User: What is the target, and where is the site?

Advisor: It is a transglycosylase SLT domain-containing protein from Alphaproteobacteria. The site spans several helices, neighbouring loops and short strands.

User: Here is the target: MSRFIWATALAVLLASCGARYQPPHNMDDACSIATERPKYMRAFKAAERKWGVPVHVQMATIYHESSFRGNARTPFRYVLGILPVGRQSSAYGYSQALDGTWDDYRAATGKRRARRDRMDDAADFIGWYMTKSRDRNGIALTDARNQYLAYHEGHSGYARGSHNAKSWLLRTSGNVESRSAMYARQLASCSR

And the starting 64-residue minibinder: MSREDRRKLIRLQREQLERKARGISEDDPSSIKVQEALYNSMEAYAASAGSQPLFNELFRIFLR

Predicted complex (target, then binder):
Amino acid sequence: MSRFIWATALAVLLASCGARYQPPHNMDDACSIATERPKYMRAFKAAERKWGVPVHVQMATIYHESSFRGNARTPFRYVLGILPVGRQSSAYGYSQALDGTWDDYRAATGKRRARRDRMDDAADFIGWYMTKSRDRNGIALTDARNQYLAYHEGHSGYARGSHNAKSWLLRTSGNVESRSAMYARQLASCSR
Amino acid sequence: MSREDRRKLIRLQREQLERKARGISEDDPSSIKVQEALYNSMEAYAASAGSQPLFNELFRIFLR
Repeated sequence: MSRFIWATALAVLLASCGARYQPPHNMDDACSIATERPKYMRAFKAAERKWGVPVHVQMATIYHESSFRGNARTPFRYVLGILPVGRQSSAYGYSQALDGTWDDYRAATGKRRARRDRMDDAADFIGWYMTKSRDRNGIALTDARNQYLAYHEGHSGYARGSHNAKSWLLRTSGNVESRSAMYARQLASCSR
Repeated sequence: MSREDRRKLIRLQREQLERKARGISEDDPSSIKVQEALYNSMEAYAASAGSQPLFNELFRIFLR
């Protein structure tokens, strides 16, 4: 094999690794996202059909949790400023699901090979989680604000009202609701 | 991020992590005050940069 062919193959592999988790270029426009990432839209529509969670609710949640980055993680923690002691949490991927919650999802659905860095699995997880929030706490699937509050605080935390004292979280949930509404309007204009 | 903004976020994160290490609940009023200070710092920094994705990343790091 020529050195040119080998060097070209290596360059393609490196470019693929660097671009694999690139977020969509215009995340403020759901139609732009849909055009750039048709596989994302297929994932969201599949989860909507299966669980009933609207596409725009899923998209607003993923935007807030990871900005559509499939490999999003928390940084390492350090003691004395130099000795790493682990990551701040186990949150990972598009949905930012924790290890324990992801394990519960895989066990409950039988999707043993589901990965947090795959959008189809992340969307299905969101559908599963939000239908539990509906069943346990009475939260409508279209209610992006309260679905986000339960997503952040957990089903039990939401039931206790742990979010009510956290003004910053209440403000954040409003931003999630506004983005969900924005995505809904945009998708209505371009979904064919 | 500016050197001053980064130092402030690091100090607040350190306080939050130390409280967690002592077993102080994240729902405790004193912990919520630290969380609010973190949020306000992140919001101001992301606003100066004009970037909501930057705010989302900081939120994920410090408050998720």

What kind of evidence is there?

Advisor: All structures and binding outcomes here are computed, and none is measured. Each mutant is compared with the baseline, the best design so far.

User: Binder Asp27 forms salt bridges with target Arg160 and Lys166 near Glu153, and binder Gln52 rests on target Tyr63. How does binding shift with D27E/Q52R?

Advisor: Predicted binding shifts sharply downward. No reliable pose emerges, so neither replacement can be singled out.

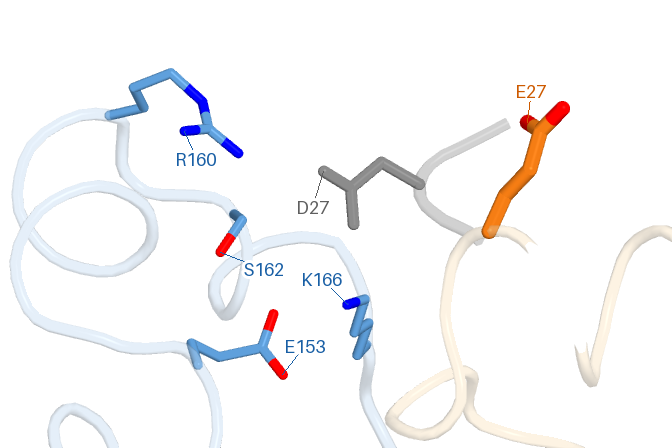
D27E overlaid on the baseline pose near target Glu153, Arg160 and Lys166, with the old side chain gray, the new orange and the target blue. The close-ups each come from a single predicted structure, whose polar contacts are dashed; a bond that most other predictions lack is treated as absent in the text.

User: Binder Glu26 grazes target Lys166. Binder Arg60 contacts target Ala72, Gln96 and the Arg73 backbone, close to Arg69. Does E26Q/R60M compromise binding?

Advisor: No, it's a predicted improvement and becomes the baseline. Gln26 still only grazes, while Met60 lies against target Ala72, Arg73 and Gln96. Binder Gln16 and Leu17 also gain contacts with target Gln88. Removing a positive charge near Arg69 may help, though the replacements aren't separated.

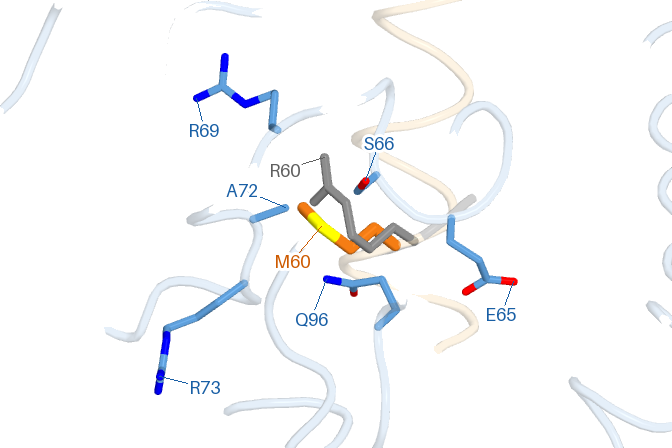
R60M beside target Arg69, Ala72, Arg73 and Gln96.

User: With binder Asp27 and Met60 making those contacts, is D27H/M60F going to bind worse?

Advisor: Yes, far worse in the prediction, with no dependable pose. Losing Asp27's salt bridges or crowding position 60 with a ring could each be responsible.

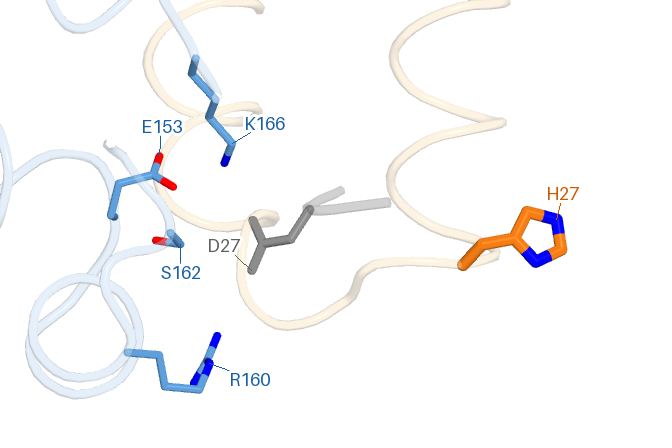
D27H overlaid on the baseline pose near target Arg160 and Lys166.

User: Binder Pro53 touches target Met27, and Met60 still lies against target Ala72, Arg73 and Gln96. Would P53V/M60Q be preferred?

Advisor: Yes, it is predicted to bind better, and both replacements carry forward. Val53 meets target Ser67, while Gln60 touches target Gln96 and hydrogen-bonds to Glu65. A neutral amide plausibly suits this mix of charges, but valine may contribute too.

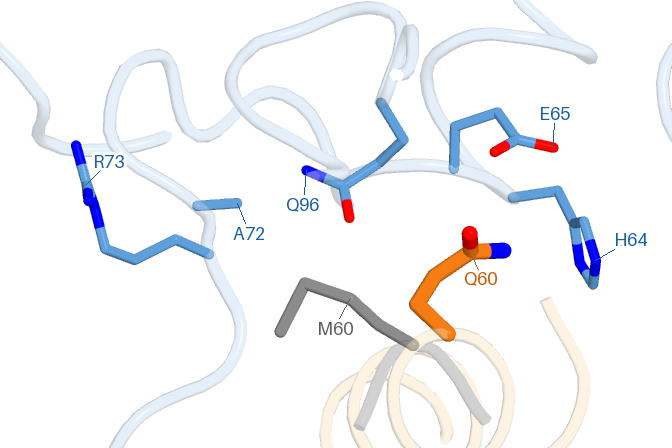
M60Q beside target Glu65 and Gln96.

User: Binder Glu36 lies against target Trp168, hydrogen-bonds to its backbone and pairs with Arg171. Does E36A make the binder stick better?

Advisor: No, it makes predicted binding much worse, leaving no credible pose. Alanine offers neither the charge nor the side-chain hydrogen bond, suggesting that Glu36 is an anchor.

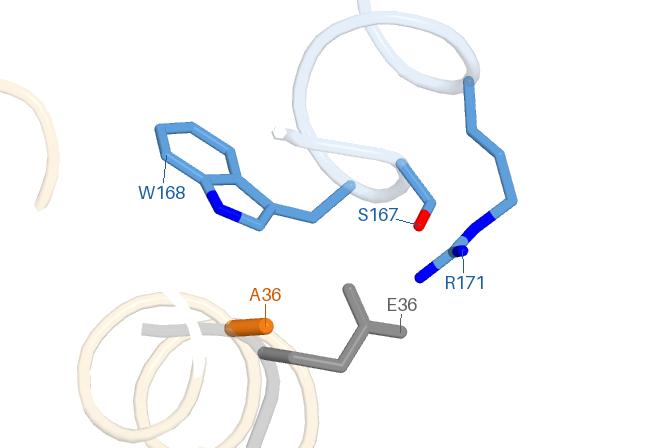
E36A overlaid on the baseline pose near target Trp168 and Arg171.

User: Binder Lys20 has no lasting contact, and binder Gln60 bonds to target Glu65. How does binding shift with K20R/Q60R?

Advisor: It shifts downward in the prediction. Arg20 finds no steady partner either. Arg60 gives up the Glu65 bond and returns to its original place near target Arg69, so charge repulsion is a plausible cause.

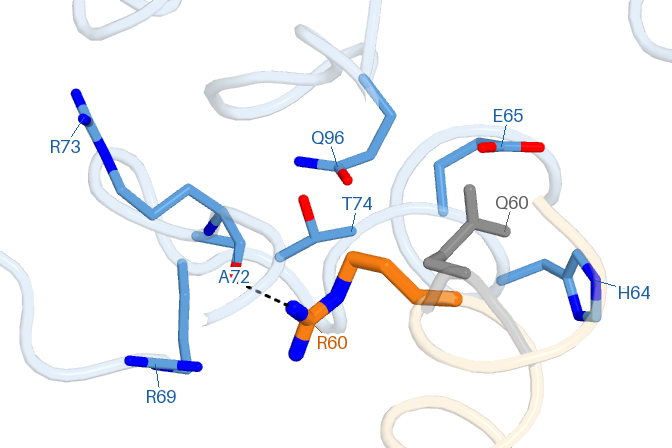
Q60R beside target Glu65, Arg69 and Arg73.

User: Binder Leu17 brushes target Arg87 and Gln88, and binder Asn40 hydrogen-bonds to target Arg171. Does L17Q/N40D compromise binding?

Advisor: No, it is expected to roughly match the baseline, which stays. Gln17 touches target Gly86, and Asp40 forms a salt bridge with Arg171. That may simply trade one polar contact for a comparable one.

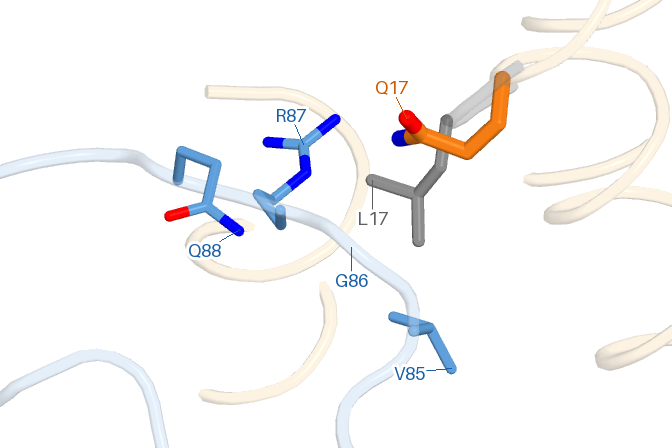
L17Q beside target Gly86, Arg87 and Gln88.

User: Binder Gln13 has no consistent target contact in the baseline. Is Q13M going to bind worse?

Advisor: No, it is predicted to bind better and becomes the baseline. Met13 nestles against target Val79, Leu80 and Leu83, and binder Phe62 also reaches Val79. A flexible, nonpolar side chain probably covers this hydrophobic strand region better than an amide does.

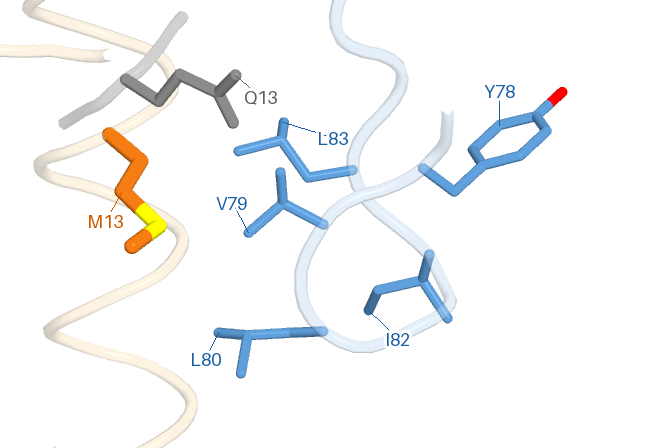
Q13M beside target Val79, Leu80 and Leu83.

User: Binder Leu17 now rests on target Gln88. Would L17K be preferred?

Advisor: No, neither is predicted to bind better, so leucine stays. Lys17 touches target Val85 and hydrogen-bonds to the Pro84 backbone. Position 17 appears tolerant of quite different chemistry.

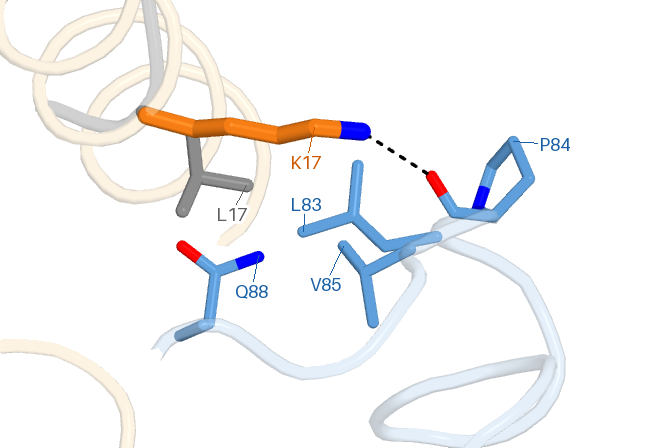
L17K beside target Pro84, Val85 and Gln88.

User: Binder Leu63 contacts target Trp168, and its backbone bonds to His152. Binder Arg64 pairs with target Glu65, touches Ala91 and bonds to the Gln96 backbone. Does L63V/R64E make the binder stick better?

Advisor: No, predicted binding is far worse, without a trustworthy pose. Glu64 could repel target Glu65, and the shorter Val63 could fit Trp168 poorly.

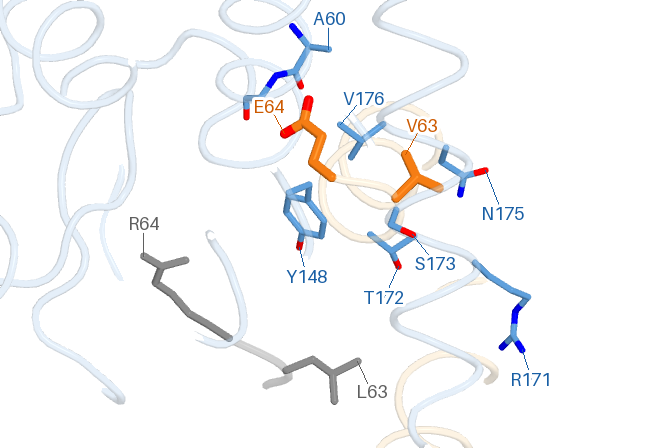
L63V/R64E overlaid on the baseline pose near target Tyr148, Arg171 and Thr172.

User: Starting from those same binder Arg64 contacts, how does binding shift with R64I alone?

Advisor: Predicted binding shifts steeply downward. Ile64 lies against target His152, with no Glu65 salt bridge or Gln96 bond, and binder Phe62 loses target Val79. The binder's last residue seems to need arginine's reach and charge.

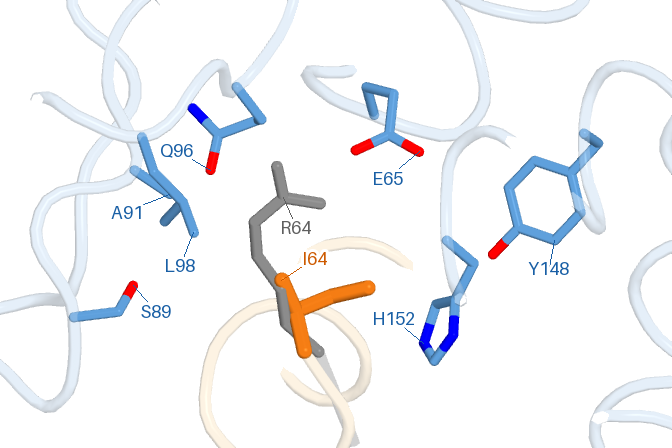
R64I beside target Glu65, Gln96 and His152.

User: Binder Gln35 lies against target Trp168 and hydrogen-bonds to it, while binder Val53 touches target Ser67. Does Q35R/V53A compromise binding?

Advisor: Yes, severely, according to the prediction. Arg35 still touches Trp168 but loses the bond and approaches the positive target Lys166. Ala53 hardly reaches Ser67. Binder Asp27 also loses its bridge to target Arg160, and Glu36 its Trp168 backbone bond. Repulsion may unsettle this region, though alanine could share the blame.

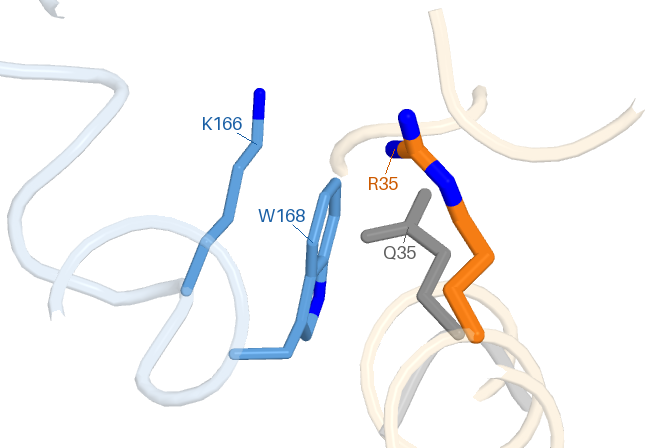
Q35R beside target Lys166 and Trp168.

User: Binder Tyr39 lies on target Trp168 and Arg171 and hydrogen-bonds to Thr172. Binder Phe59 contacts target His152, Trp168 and Thr172. Is Y39M/F59Y going to bind worse?

Advisor: Yes, worse in the prediction. Met39 keeps only Trp168, while Tyr59 retains its packing and adds a bond to His152. Binder Arg64 also loses target Gln96. The lost contacts may outweigh the new bond.

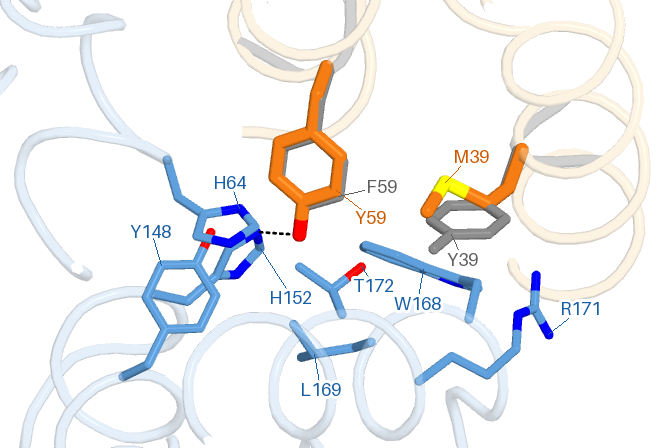
Y39M/F59Y beside target His152, Trp168, Arg171 and Thr172.

User: Would Y39I alone, replacing the binder ring that spans target Trp168, Arg171 and Thr172, be preferred?

Advisor: No, the baseline is predicted to bind better. Ile39 also keeps only Trp168, and a new salt bridge from binder Glu43 to target Arg171 doesn't compensate. Tyrosine's broad ring and hydroxyl probably suit this surface better than aliphatic chains.

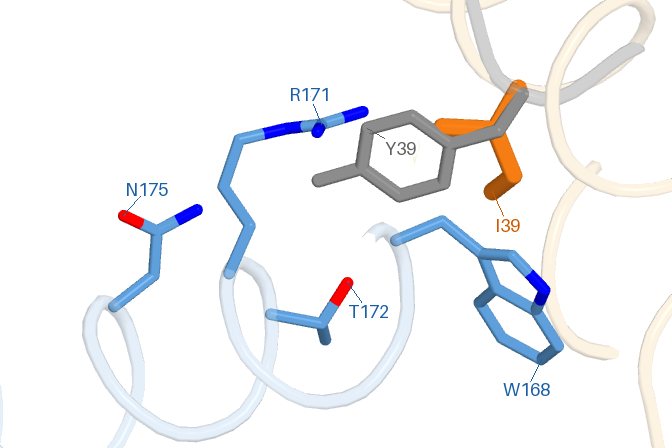
Y39I beside target Trp168, Arg171 and Thr172.

User: Binder Glu36 engages target Trp168 and Arg171, and binder Phe62 touches target Val79. Does E36M/F62M make the binder stick better?

Advisor: No, predicted binding is much worse, and no convincing pose forms. As with alanine, losing the carboxylate at 36 could explain it, leaving Met62's effect unknown.

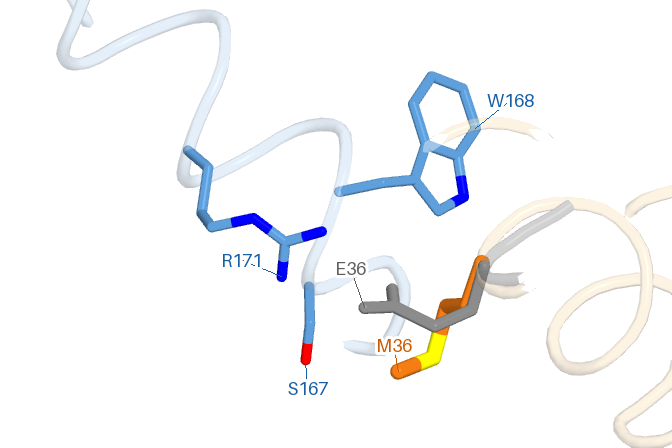
E36M overlaid on the baseline pose near target Trp168 and Arg171.

User: Binder Gln35 and Leu63 both touch target Trp168, with Gln35 hydrogen-bonded to it. How does binding shift with Q35L/L63I?

Advisor: It shifts far downward in the prediction, with no reliable pose. Leu35 cannot make that side-chain bond, and Ile63 branches closer to the backbone, which may spoil the fit. Either could matter.

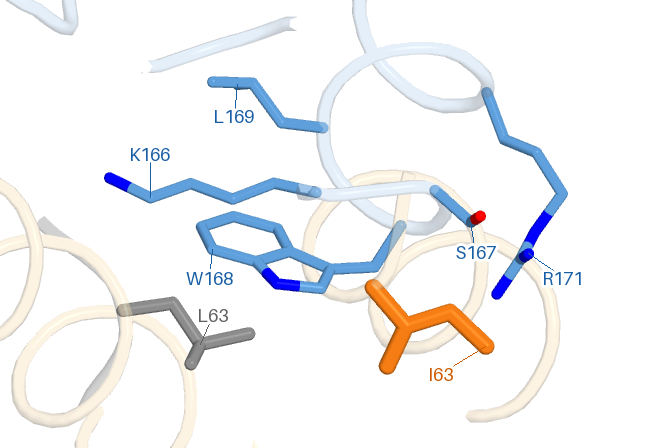
L63I overlaid on the baseline pose near target Trp168 and Leu169.

User: Which design is best overall?

Advisor: The one carrying Q13M/E26Q/P53V/R60Q, which has a confidently modelled interface and is predicted to bind far better than the start.

Its sequence is: MSREDRRKLIRLMREQLERKARGISQDDPSSIKVQEALYNSMEAYAASAGSQVLFNELFQIFLR

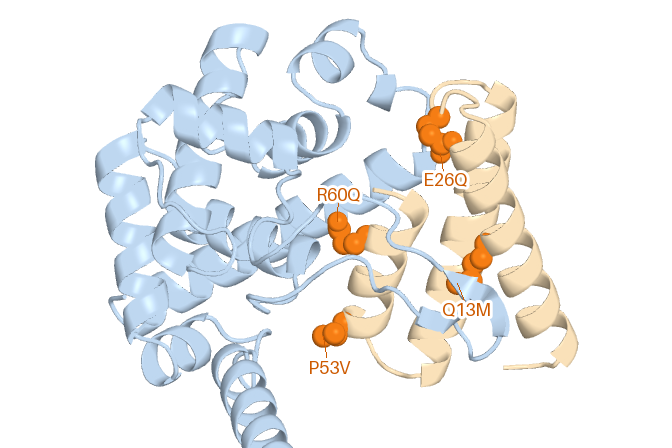
The final complex, with the target pale blue, the binder pale orange and side chains that differ from the start as orange spheres.

User: What does this target want from a binder?

Advisor: The predictions favor surrounding target Trp168 with binder Gln35, Glu36, Tyr39, Phe59 and Leu63. Single replacements support an acid at 36 for target Arg171, tyrosine at 39, arginine at 64 for target Glu65, and a nonpolar methionine at 13 for target Val79, Leu80 and Leu83.

Paired replacements more tentatively favor binder Asp27 facing target Arg160 and Lys166, an amide at 35, valine at 53, neutral glutamine at 60 and leucine at 63. Position 17 is permissive, and 40 appears to accept asparagine or aspartate.

The predictions argue against stripping the charge from binder position 36 or 64, or making 39 aliphatic. With less certainty, they also disfavor arginine at 35 or 60, near the target's own positive charges, and valine or isoleucine at 63.